# Tuning a minibinder against an HflD homolog

The starting design was a 75-residue minibinder: two helices, a loop and a short C-terminal strand. It had no well-defined position on its target, the high frequency lysogenization protein HflD homolog from Tenderia. All structures and binding outcomes here were computed, not measured in an experiment.

Target sequence: MQHSYREQVMAFGGIWQAVKLVQQVARQGHADTEPFEASLNTLFVTDPKTTEEVYGSVKHLVLGLETILDQFGDATNHRDMELTKYVIGLMHLERKLARAPALVDKLGSGIELATSQLQHFGSVSHENIIASLAETYANTISTLAPKIIVQGEQGHLSNSHNAAKVRALLLAGIRSTVLWHQCGGRRLGLLFNRKKMLNQTKELLNETY

Starting binder: MSSDELLKQDELVLAGFLLLFLGEFAEELLKILEDDGDDDEIEEMIKEVLKEVIKFIKLFKESEKENKGRYKIPI

Predicted complex (target, then binder):
């Protein structure tokens, strides 16, 4: 066993980062460039030796780790239930995906295709890569009821490019949810280990200064 | 998707979270009883669990009020 509590909290940060970026796209029509690319990059790390290798560096998780502090910190009146709904939706869909090996295989084939396209287009944020990831999400995760209900500004969410970004980000969110579960992450553990989780989150953020 | 379907999905997500949460609470209570936990320990655990459940319910209801009229799309 090579999973640590540090890696569990990194994966948890990956989940919250993905849903925070979804919220940015849905409300503002754009997402912070660095964390957007960092979250999508996790999908292309297919044979990591450790959970930490999926993210490459704690610096790639700053947005997610900051979001954890906002949601679970002492000032709980800053908790955003919209983000919580997205995270719960990802956790539910990840459990269903784990019981559907045909969809897991289809998802893997979609990532292989996107990997080949990435060699050609050069950037995970290229519109063709985002469209490819969104199609994979639509053909796999979207077939598992219930769908995640994303809310925001109509002008942004009705735009097909932004909808594709949302799907790609939620696929990255699924990737981090799988890792979190593999690292021993459980929903109820957050209630009984909140202070430990917050301290680990703060330690990780201190590494990025 | 109709607004009734959107509300039904939110309720299903919250209900699913609460059911999972209650199941794990029951397991922890059994561990306290097996370890000769006293009534004060059991009562304190129940209080902590109820506080968290009440917080989630309040935040969920406030979120519904704040989000009335927002555009929603199933993904």
């Amino acid at each position: 066993m090579q999973h640590s509590y540090r890696e569990q909290v990194m994966a948890f940060g990956g989940i919250w980062q993905a849903v925070k970026l979804v919220q940015q796209v849905a409300r503002q029509g754009h997402a912070d460039t660095e964390p957007f690319e960092a979250s999508l990059n996790t999908l292309f790390v297919t044979d990591p030796k450790t959970t930490e290798e999926v993210y490459g560096s704690v610096k790639h998780l700053v947005l997610g780790l900051e979001t954890i502090l906002d949601q679970f910190g002492d000032a709980t009146n800053h908790r955003d239930m919209e983000l919580t709904k997205y995270v719960i939706g990802l956790m539910h869909l990840e459990r269903k995906l784990a019981r559907a090996p045909a969809l897991v295989d289809k998802l893997g084939s979609g990532i292989e295709l996107a990997t080949s396209q990435l060699q050609h287009f050069g950037s995970v944020s290229h519109e063709n890569i985002i469209a490819s990831l969104a199609e994979t999400y639509a053909n796999t995760i979207s077939t598992l009821a219930p769908k995640i209900i994303v809310q925001g500004e109509q002008g942004h969410l009705s735009n097909s490019h932004n909808a594709a970004k949302v799907r790609a980000l939620l696929l990255a969110g699924i990737r981090s949810t799988v890792l979190w579960h593999q690292c021993g992450g459980r929903r109820l553990g957050l209630l009984f280990n909140r202070k430990k989780m917050l301290n680990q989150t703060k330690e990780l953020l201190n590494e990025t200064y | 998707m109709s607004s009734d379907e959107l509300l039904k999905q939110d309720e299903l997500v919250l209900a699913g979270f609460l059911l999972l949460f209650l199941g794990e609470f029951a397991e922890e209570l059994l561990k306290i009883l097996e370890d000769d936990g006293d009534d004060d320990e059991i009562e304190e655990m129940i209080k902590e669990v109820l506080k968290e459940v009440i917080k989630f319910i309040k935040l969920f209801k406030e979120s519904e009020k704040e989000n009335k009229g927002r555009y929603k799309i199933p993904i």

Each design was made from, and compared with, the best one so far, called the template. Changes were always to the binder.

## F17S+F21W+K72I

The first design changed Phe17 and Phe21 in the first helix and Lys72 in the strand, none of which had reliable target partners. It was predicted to associate about as readily as the template. Its placement stayed uncertain, so contacts offered no explanation, and the changes were dropped.

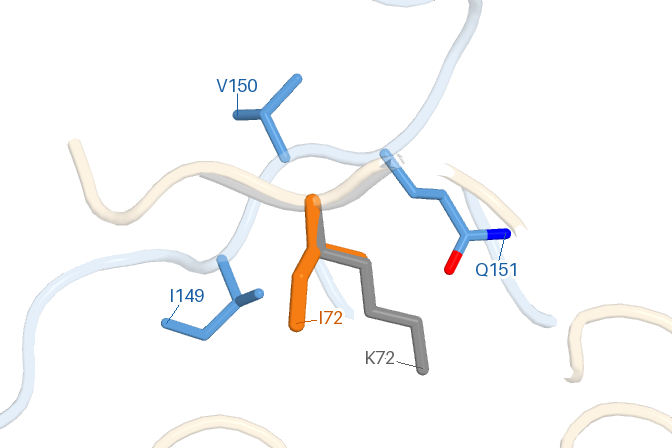
K72I, with the old side chain in gray, the new one in orange, and target Ile149, Val150 and Gln151 in blue. These views use one predicted model apiece and draw its polar contacts as dashes; some don't hold up in repeat predictions, and the text doesn't count them.

## E24Q+F56L+R70K

Glu24 in the first helix, Phe56 in the second and Arg70 in the loop also lacked defined contacts. For predicted binding, changing them was neutral. Removing a charge, trimming a ring and exchanging basic residues left the binder unsettled, and the template stood.

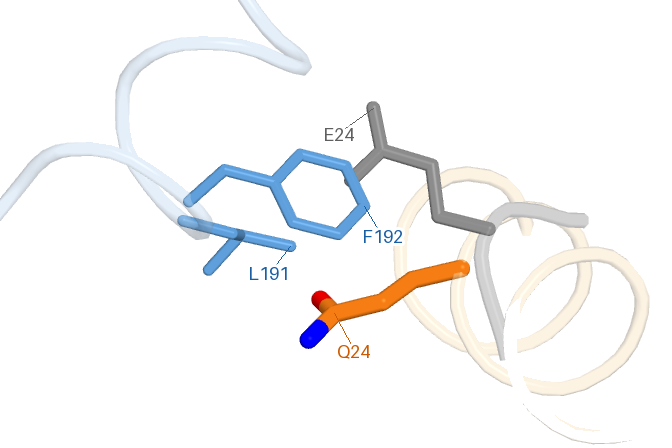
E24Q near target Leu191 and Phe192, with the old binder laid onto the new pose.

## Q9A+L20F+F21G

Gln9, Leu20 and Phe21 all lay in the first helix, without clear partners. In sum, the prediction was a neutral change. This time contacts could be read: Phe20 rested against target Arg79, Gly21 grazed target Arg194, and Ala9 touched nothing consistently. These were probably too light to help, and the design was not kept.

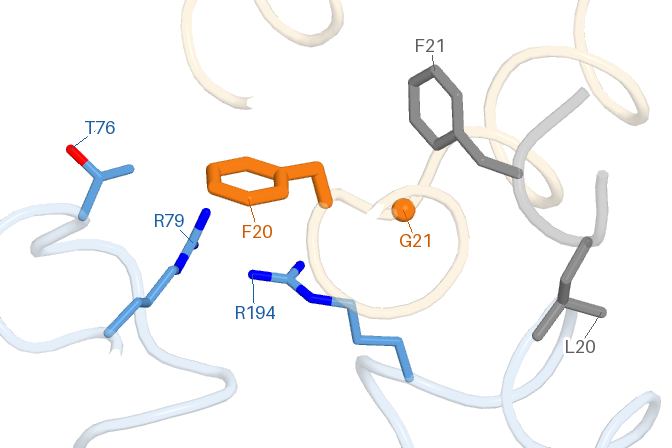
L20F and F21G near target Thr76, Arg79 and Arg194, with the old binder laid onto the new pose.

## F17Y+L20F+E52K

This design added a hydroxyl to Phe17, made Leu20 aromatic and reversed the charge of Glu52 in the second helix. None had an established contact in the template. What followed for modelled binding was no net effect. There was no dependable pose to interpret, and the template remained.

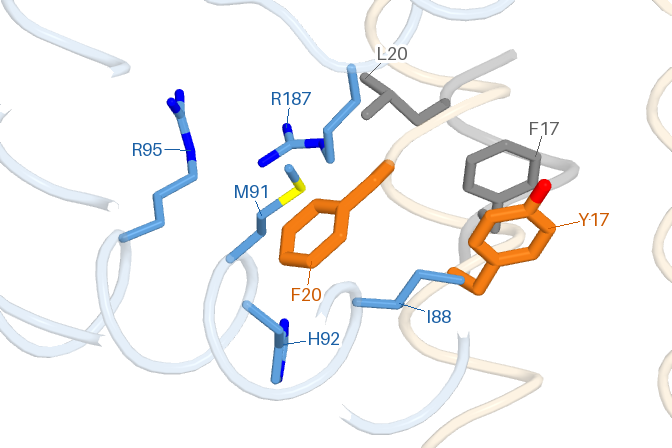
L20F and F17Y beside target Ile88, Met91, His92, Arg95 and Arg187.

## N67Q+Y71L+I73Q

Asn67 in the second helix, Tyr71 in the loop and Ile73 in the strand had no assignable contacts. In this variant, the binder's predicted hold was weaker, and the changes were discarded. With no settled pose, the cause was unclear, though glutamine generally suits a strand less well than β-branched isoleucine.

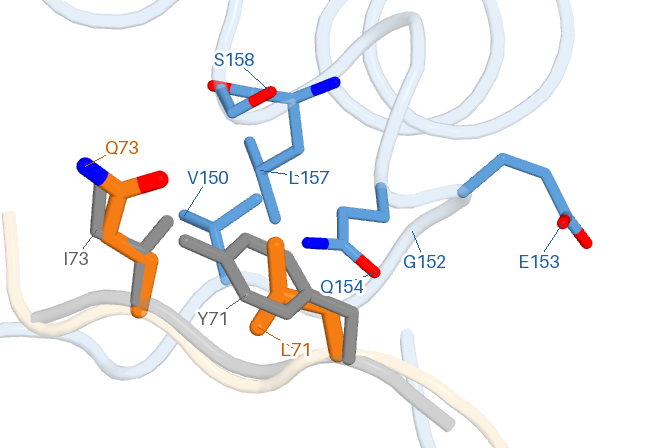
Y71L and I73Q near target Val150, Gly152, Gln154 and Leu157.

## D10N+F60Y+I75D

These changes replaced Asp10 in the first helix, Phe60 in the second and the terminal Ile75, all without firm partners. The design was predicted to associate less readily than the template and was set aside. It too could not be placed. Trading a hydrophobic terminal side chain for a charged one may have hurt, but that change was not tested alone.

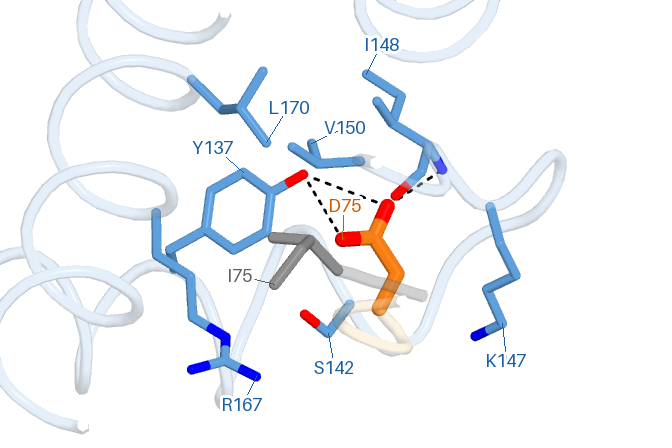
I75D among target Tyr137, Ile148, Val150, Arg167 and Leu170.

## Y71F+I73V+I75Y

Tyr71, Ile73 and Ile75, still without defined contacts, received uncharged replacements. For computed binding, the combination was neutral. The binder again found no consistent position, leaving the fit of the new side chains unknown and the template as it was.

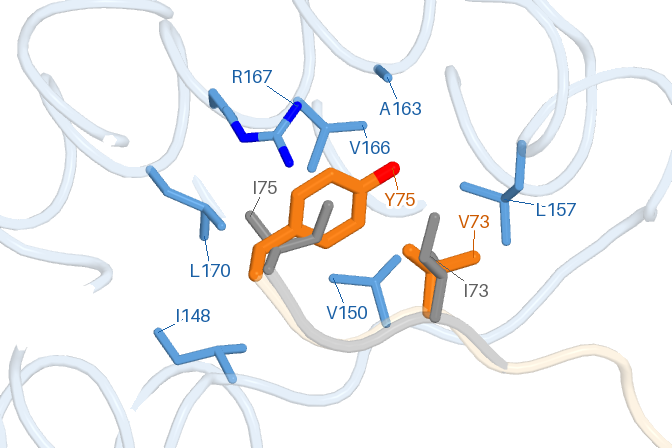
I75Y and I73V near target Val150, Leu157, Val166 and Leu170.

## P74K+I75M

Pro74 and Ile75, the unplaced end of the strand, became longer and more flexible residues. The predicted result amounted to another neutral change. No trustworthy contacts emerged to explain it, and neither change was carried forward.

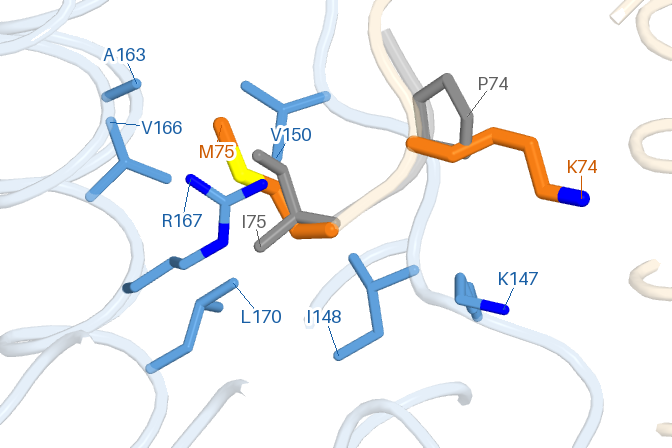
I75M and P74K beside target Lys147, Ile148, Val166 and Leu170.

## Q9V+F17M+E28R

The binder was next changed at Gln9, Phe17 and Glu28, first-helix residues with no clear partners. No net effect on predicted binding followed. The docking remained too uncertain to interpret, and the starting design was still the template.

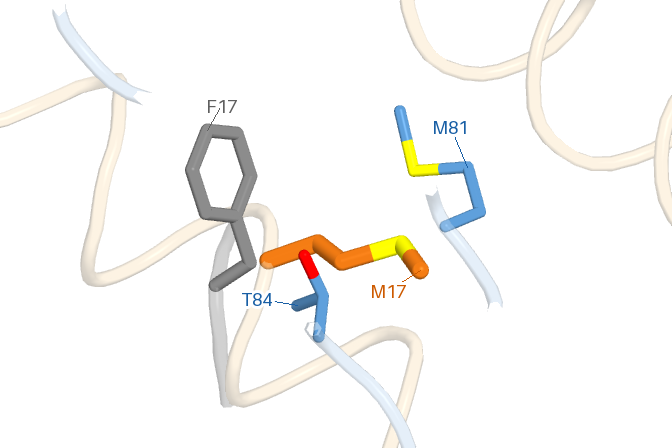
F17M near target Met81 and Thr84, with the old binder laid onto the new pose.

## V13H+L20W+F56I

Val13 and Leu20 in the first helix gained rings, while Phe56 in the second lost one. None had reliable contacts beforehand. The predicted hold on the target was far stronger, and this design became the template.

The binder now had a defined pose. His13 nestled against target Gly89, Leu93, Pro146, Lys147 and Ile148, hydrogen bonding to the target's His92 and to the backbone of its Pro146 and Lys147. Trp20 lay against target Arg95 and Arg187, while Ile56 made no steady contact.

Histidine can both donate and accept hydrogen bonds, which a valine side chain cannot, so it plausibly fixed the binder between a target helix and a nearby loop. Tryptophan's broad face also suits arginine. Because the changes arrived together, none could take sole credit.

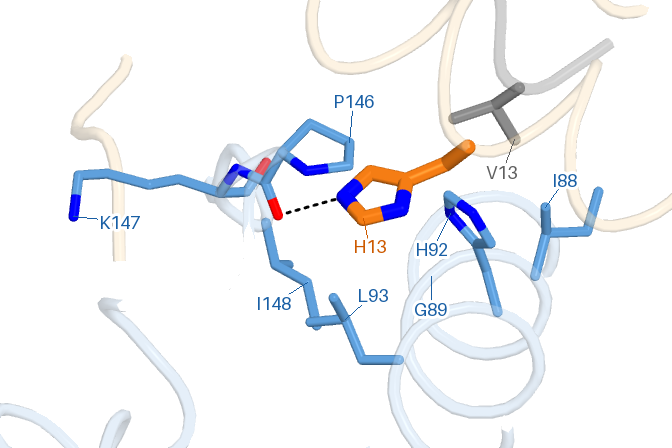
V13H among target Gly89, His92, Leu93, Pro146, Lys147 and Ile148.

## L6I+Q9H+I75Y

In the new template's first helix, Leu6 touched target Ile149, and Gln9 met target Pro146 and Ile149 while hydrogen bonding to the backbone of target Lys147. Ile75 sat among target Tyr137, Val150, Val166, Arg167 and Leu170, its backbone hydrogen bonded to target Ser142 and Ile148. For predicted binding, replacing these three was severely detrimental, and the template was retained.

The defined pose was gone. Tyrosine may have been too bulky for the largely hydrophobic pocket around position 75, although the helix changes could also have contributed. I75Y had appeared in a neutral design earlier, but there had then been no stable pose to lose.

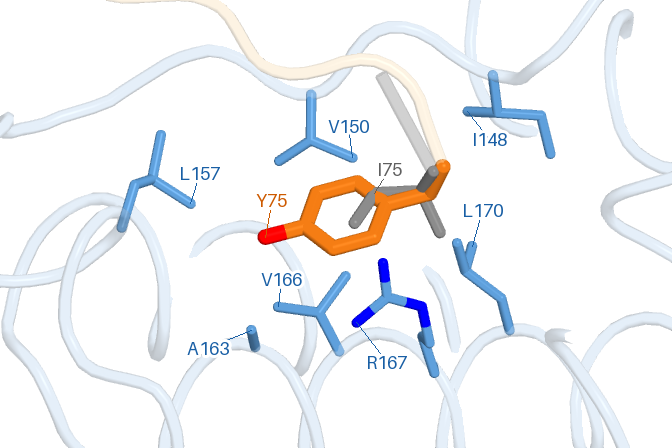
I75Y among target Ile148, Val150, Val166, Arg167 and Leu170.

## H13F+F21L

His13 linked target His92 to the loop at target Pro146 and Lys147, while Phe21 leaned on target Arg187, Leu188 and Leu191. Overall, the prediction was a major setback, and the design was rejected.

The binder could no longer be placed reliably. Phenylalanine kept a ring at position 13 but, like the original valine, offered no side-chain hydrogen bonds, suggesting that histidine's polarity mattered. Losing the aromatic surface at position 21 may have added to the cost.

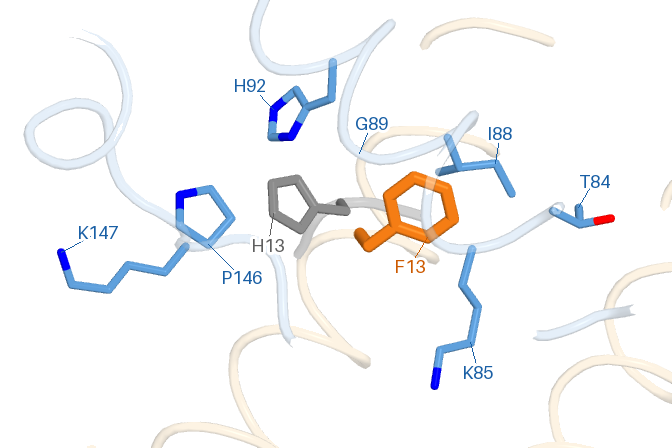
H13F near target Gly89, His92, Pro146 and Lys147, with the variant laid onto the earlier design's pose.

## Q9E+E48M

Gln9 touched target Pro146 and Ile149 and bonded to the backbone of target Lys147. Glu48, in the second helix, lay against target Phe192. Changing both brought no net effect on predicted binding, so the template stayed.

Glu9 kept the packing but lost the hydrogen bond, as expected of a carboxylate with no hydrogen to donate. Met48 still met target Phe192. Side-chain shape seemed to matter more than charge here, though opposing effects could have cancelled.

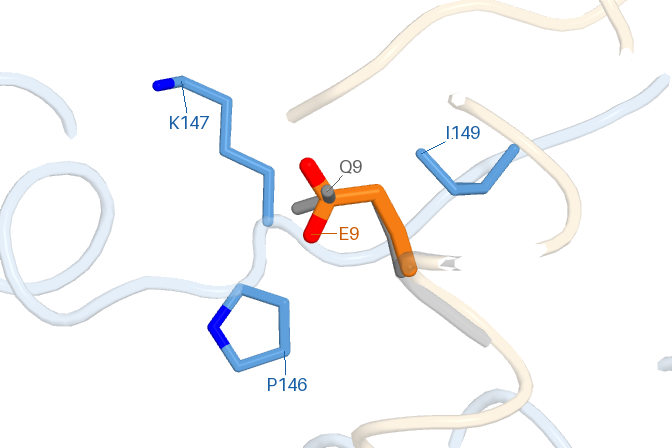
Q9E beside target Pro146, Lys147 and Ile149.

## L14M+E24M+E52I

Leu14, in the first helix, only brushed target Ile88. Glu24 lay along target Arg186, Arg187 and Leu188, hydrogen bonding to the backbone of the latter two. Glu52 formed a salt bridge with target Arg79 and touched target Leu191. The variant's modelled hold was far weaker, and it was discarded.

No dependable pose survived. Methionine and isoleucine could not reproduce the carboxylates' hydrogen bonds or charge pairing, so losing one or both glutamates was the likeliest cause.

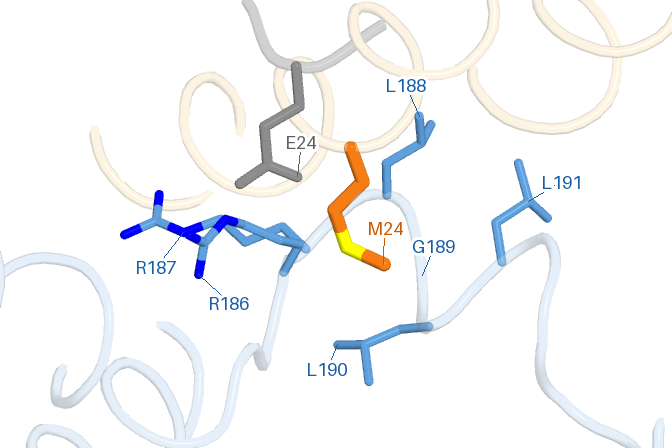
E24M near target Arg186, Arg187 and Leu188, with the variant laid onto the earlier design's pose.

## W20E+I73V

Trp20 rested on target Arg95 and Arg187. Ile73 paired its backbone with target Val150 and touched target Leu157. The changed design was predicted to associate more readily than the template, and replaced it.

Glu20 kept contact with target Arg187 but not Arg95, and Val73 preserved the backbone pairing and the packing. Elsewhere, binder Asp10 lost a salt bridge with target Lys85. An acidic residue may have suited the arginine-rich surroundings, though Glu20 formed no salt bridge, or the smaller valine may have fitted more comfortably. The contacts did not settle which, but tryptophan was evidently dispensable.

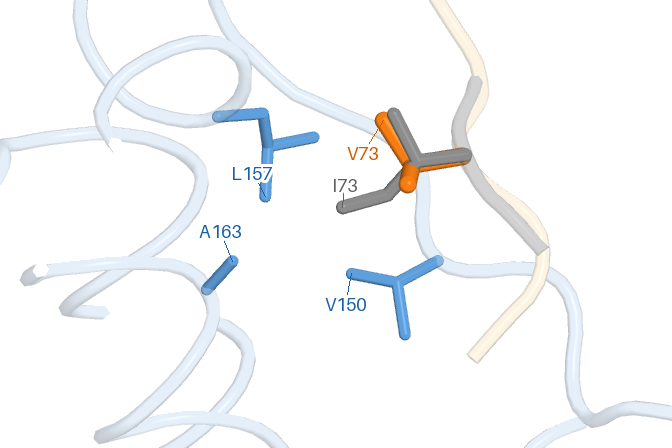
I73V beside target Val150, Leu157 and Ala163.

## F60L+K72E

Phe60 lay against target Lys85, and Lys72 against target Ile149 and Gln151. For predicted binding, this pair of changes was detrimental, and neither was kept.

Leu60 touched target Met81 instead, while Glu72 kept the same neighbours. Binder Asp10 regained its salt bridge with target Lys85, but binder Ser63 lost its hydrogen bond to that lysine, and binder Ile56 lost a contact it had by then made with target Met81. The second helix may have sat less well without the ring, although the charge reversal could not be excluded as a cause.

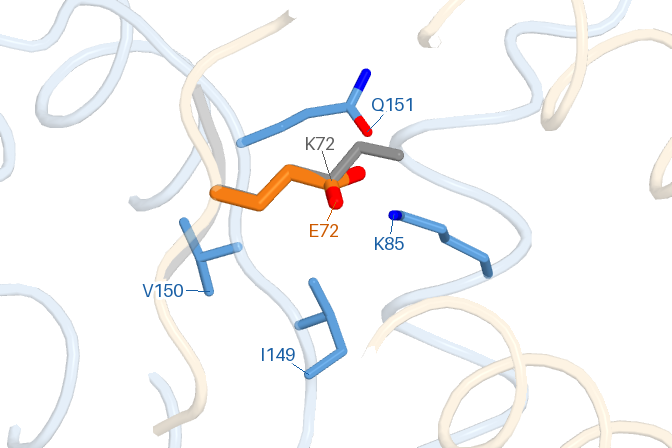
K72E with target Lys85, Ile149, Val150 and Gln151.

## The final design: V13H+L20E+F56I+I73V

The best design overall came from V13H+L20W+F56I followed by W20E+I73V. It was predicted to bind far better than the start, with a confidently modelled interface.

Final binder: MSSDELLKQDELHLAGFLLEFLGEFAEELLKILEDDGDDDEIEEMIKEVLKEVIKIIKLFKESEKENKGRYKVPI

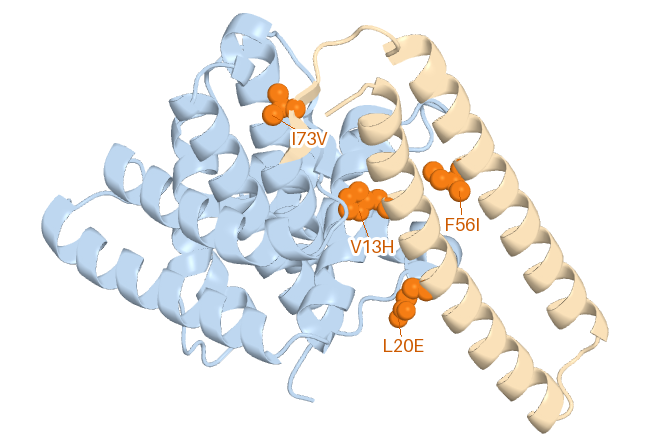
The final complex, with the target in pale blue, the binder in pale orange and the side chains that differ from the start as orange spheres.

## What this target wants from a binder

In the first helix, the predictions favored a hydrogen-bonding histidine at position 13, between target His92 and the backbone of target Pro146 and Lys147. Further along, aromatic Phe17 and Phe21 and acidic Glu20 and Glu24 gathered around target Arg187, with Glu24 bonding to the target backbone.

In the second helix, the favored design paired Glu52 with target Arg79 and Arg194. Hydrophobic Met45 and Val49 covered target Phe192, Ile56 and Leu59 met target Met81, and Phe60 and Ser63 engaged target Lys85.

At the tail, binder Tyr71, Val73 and Ile75 paired backbone to backbone with target Gly152, Val150 and Ile148, respectively. The models favored β-branched, hydrophobic side chains at 73 and 75.

Binder positions 9 and 48 appeared to tolerate similarly sized replacements. The predictions argued against a nonpolar residue at 13, hydrophobic replacements for Glu24 and Glu52, a charged or bulky aromatic residue at 75, and F60L+K72E. Each of these warnings came from changes made in combination, so the blame on any single position remained an inference.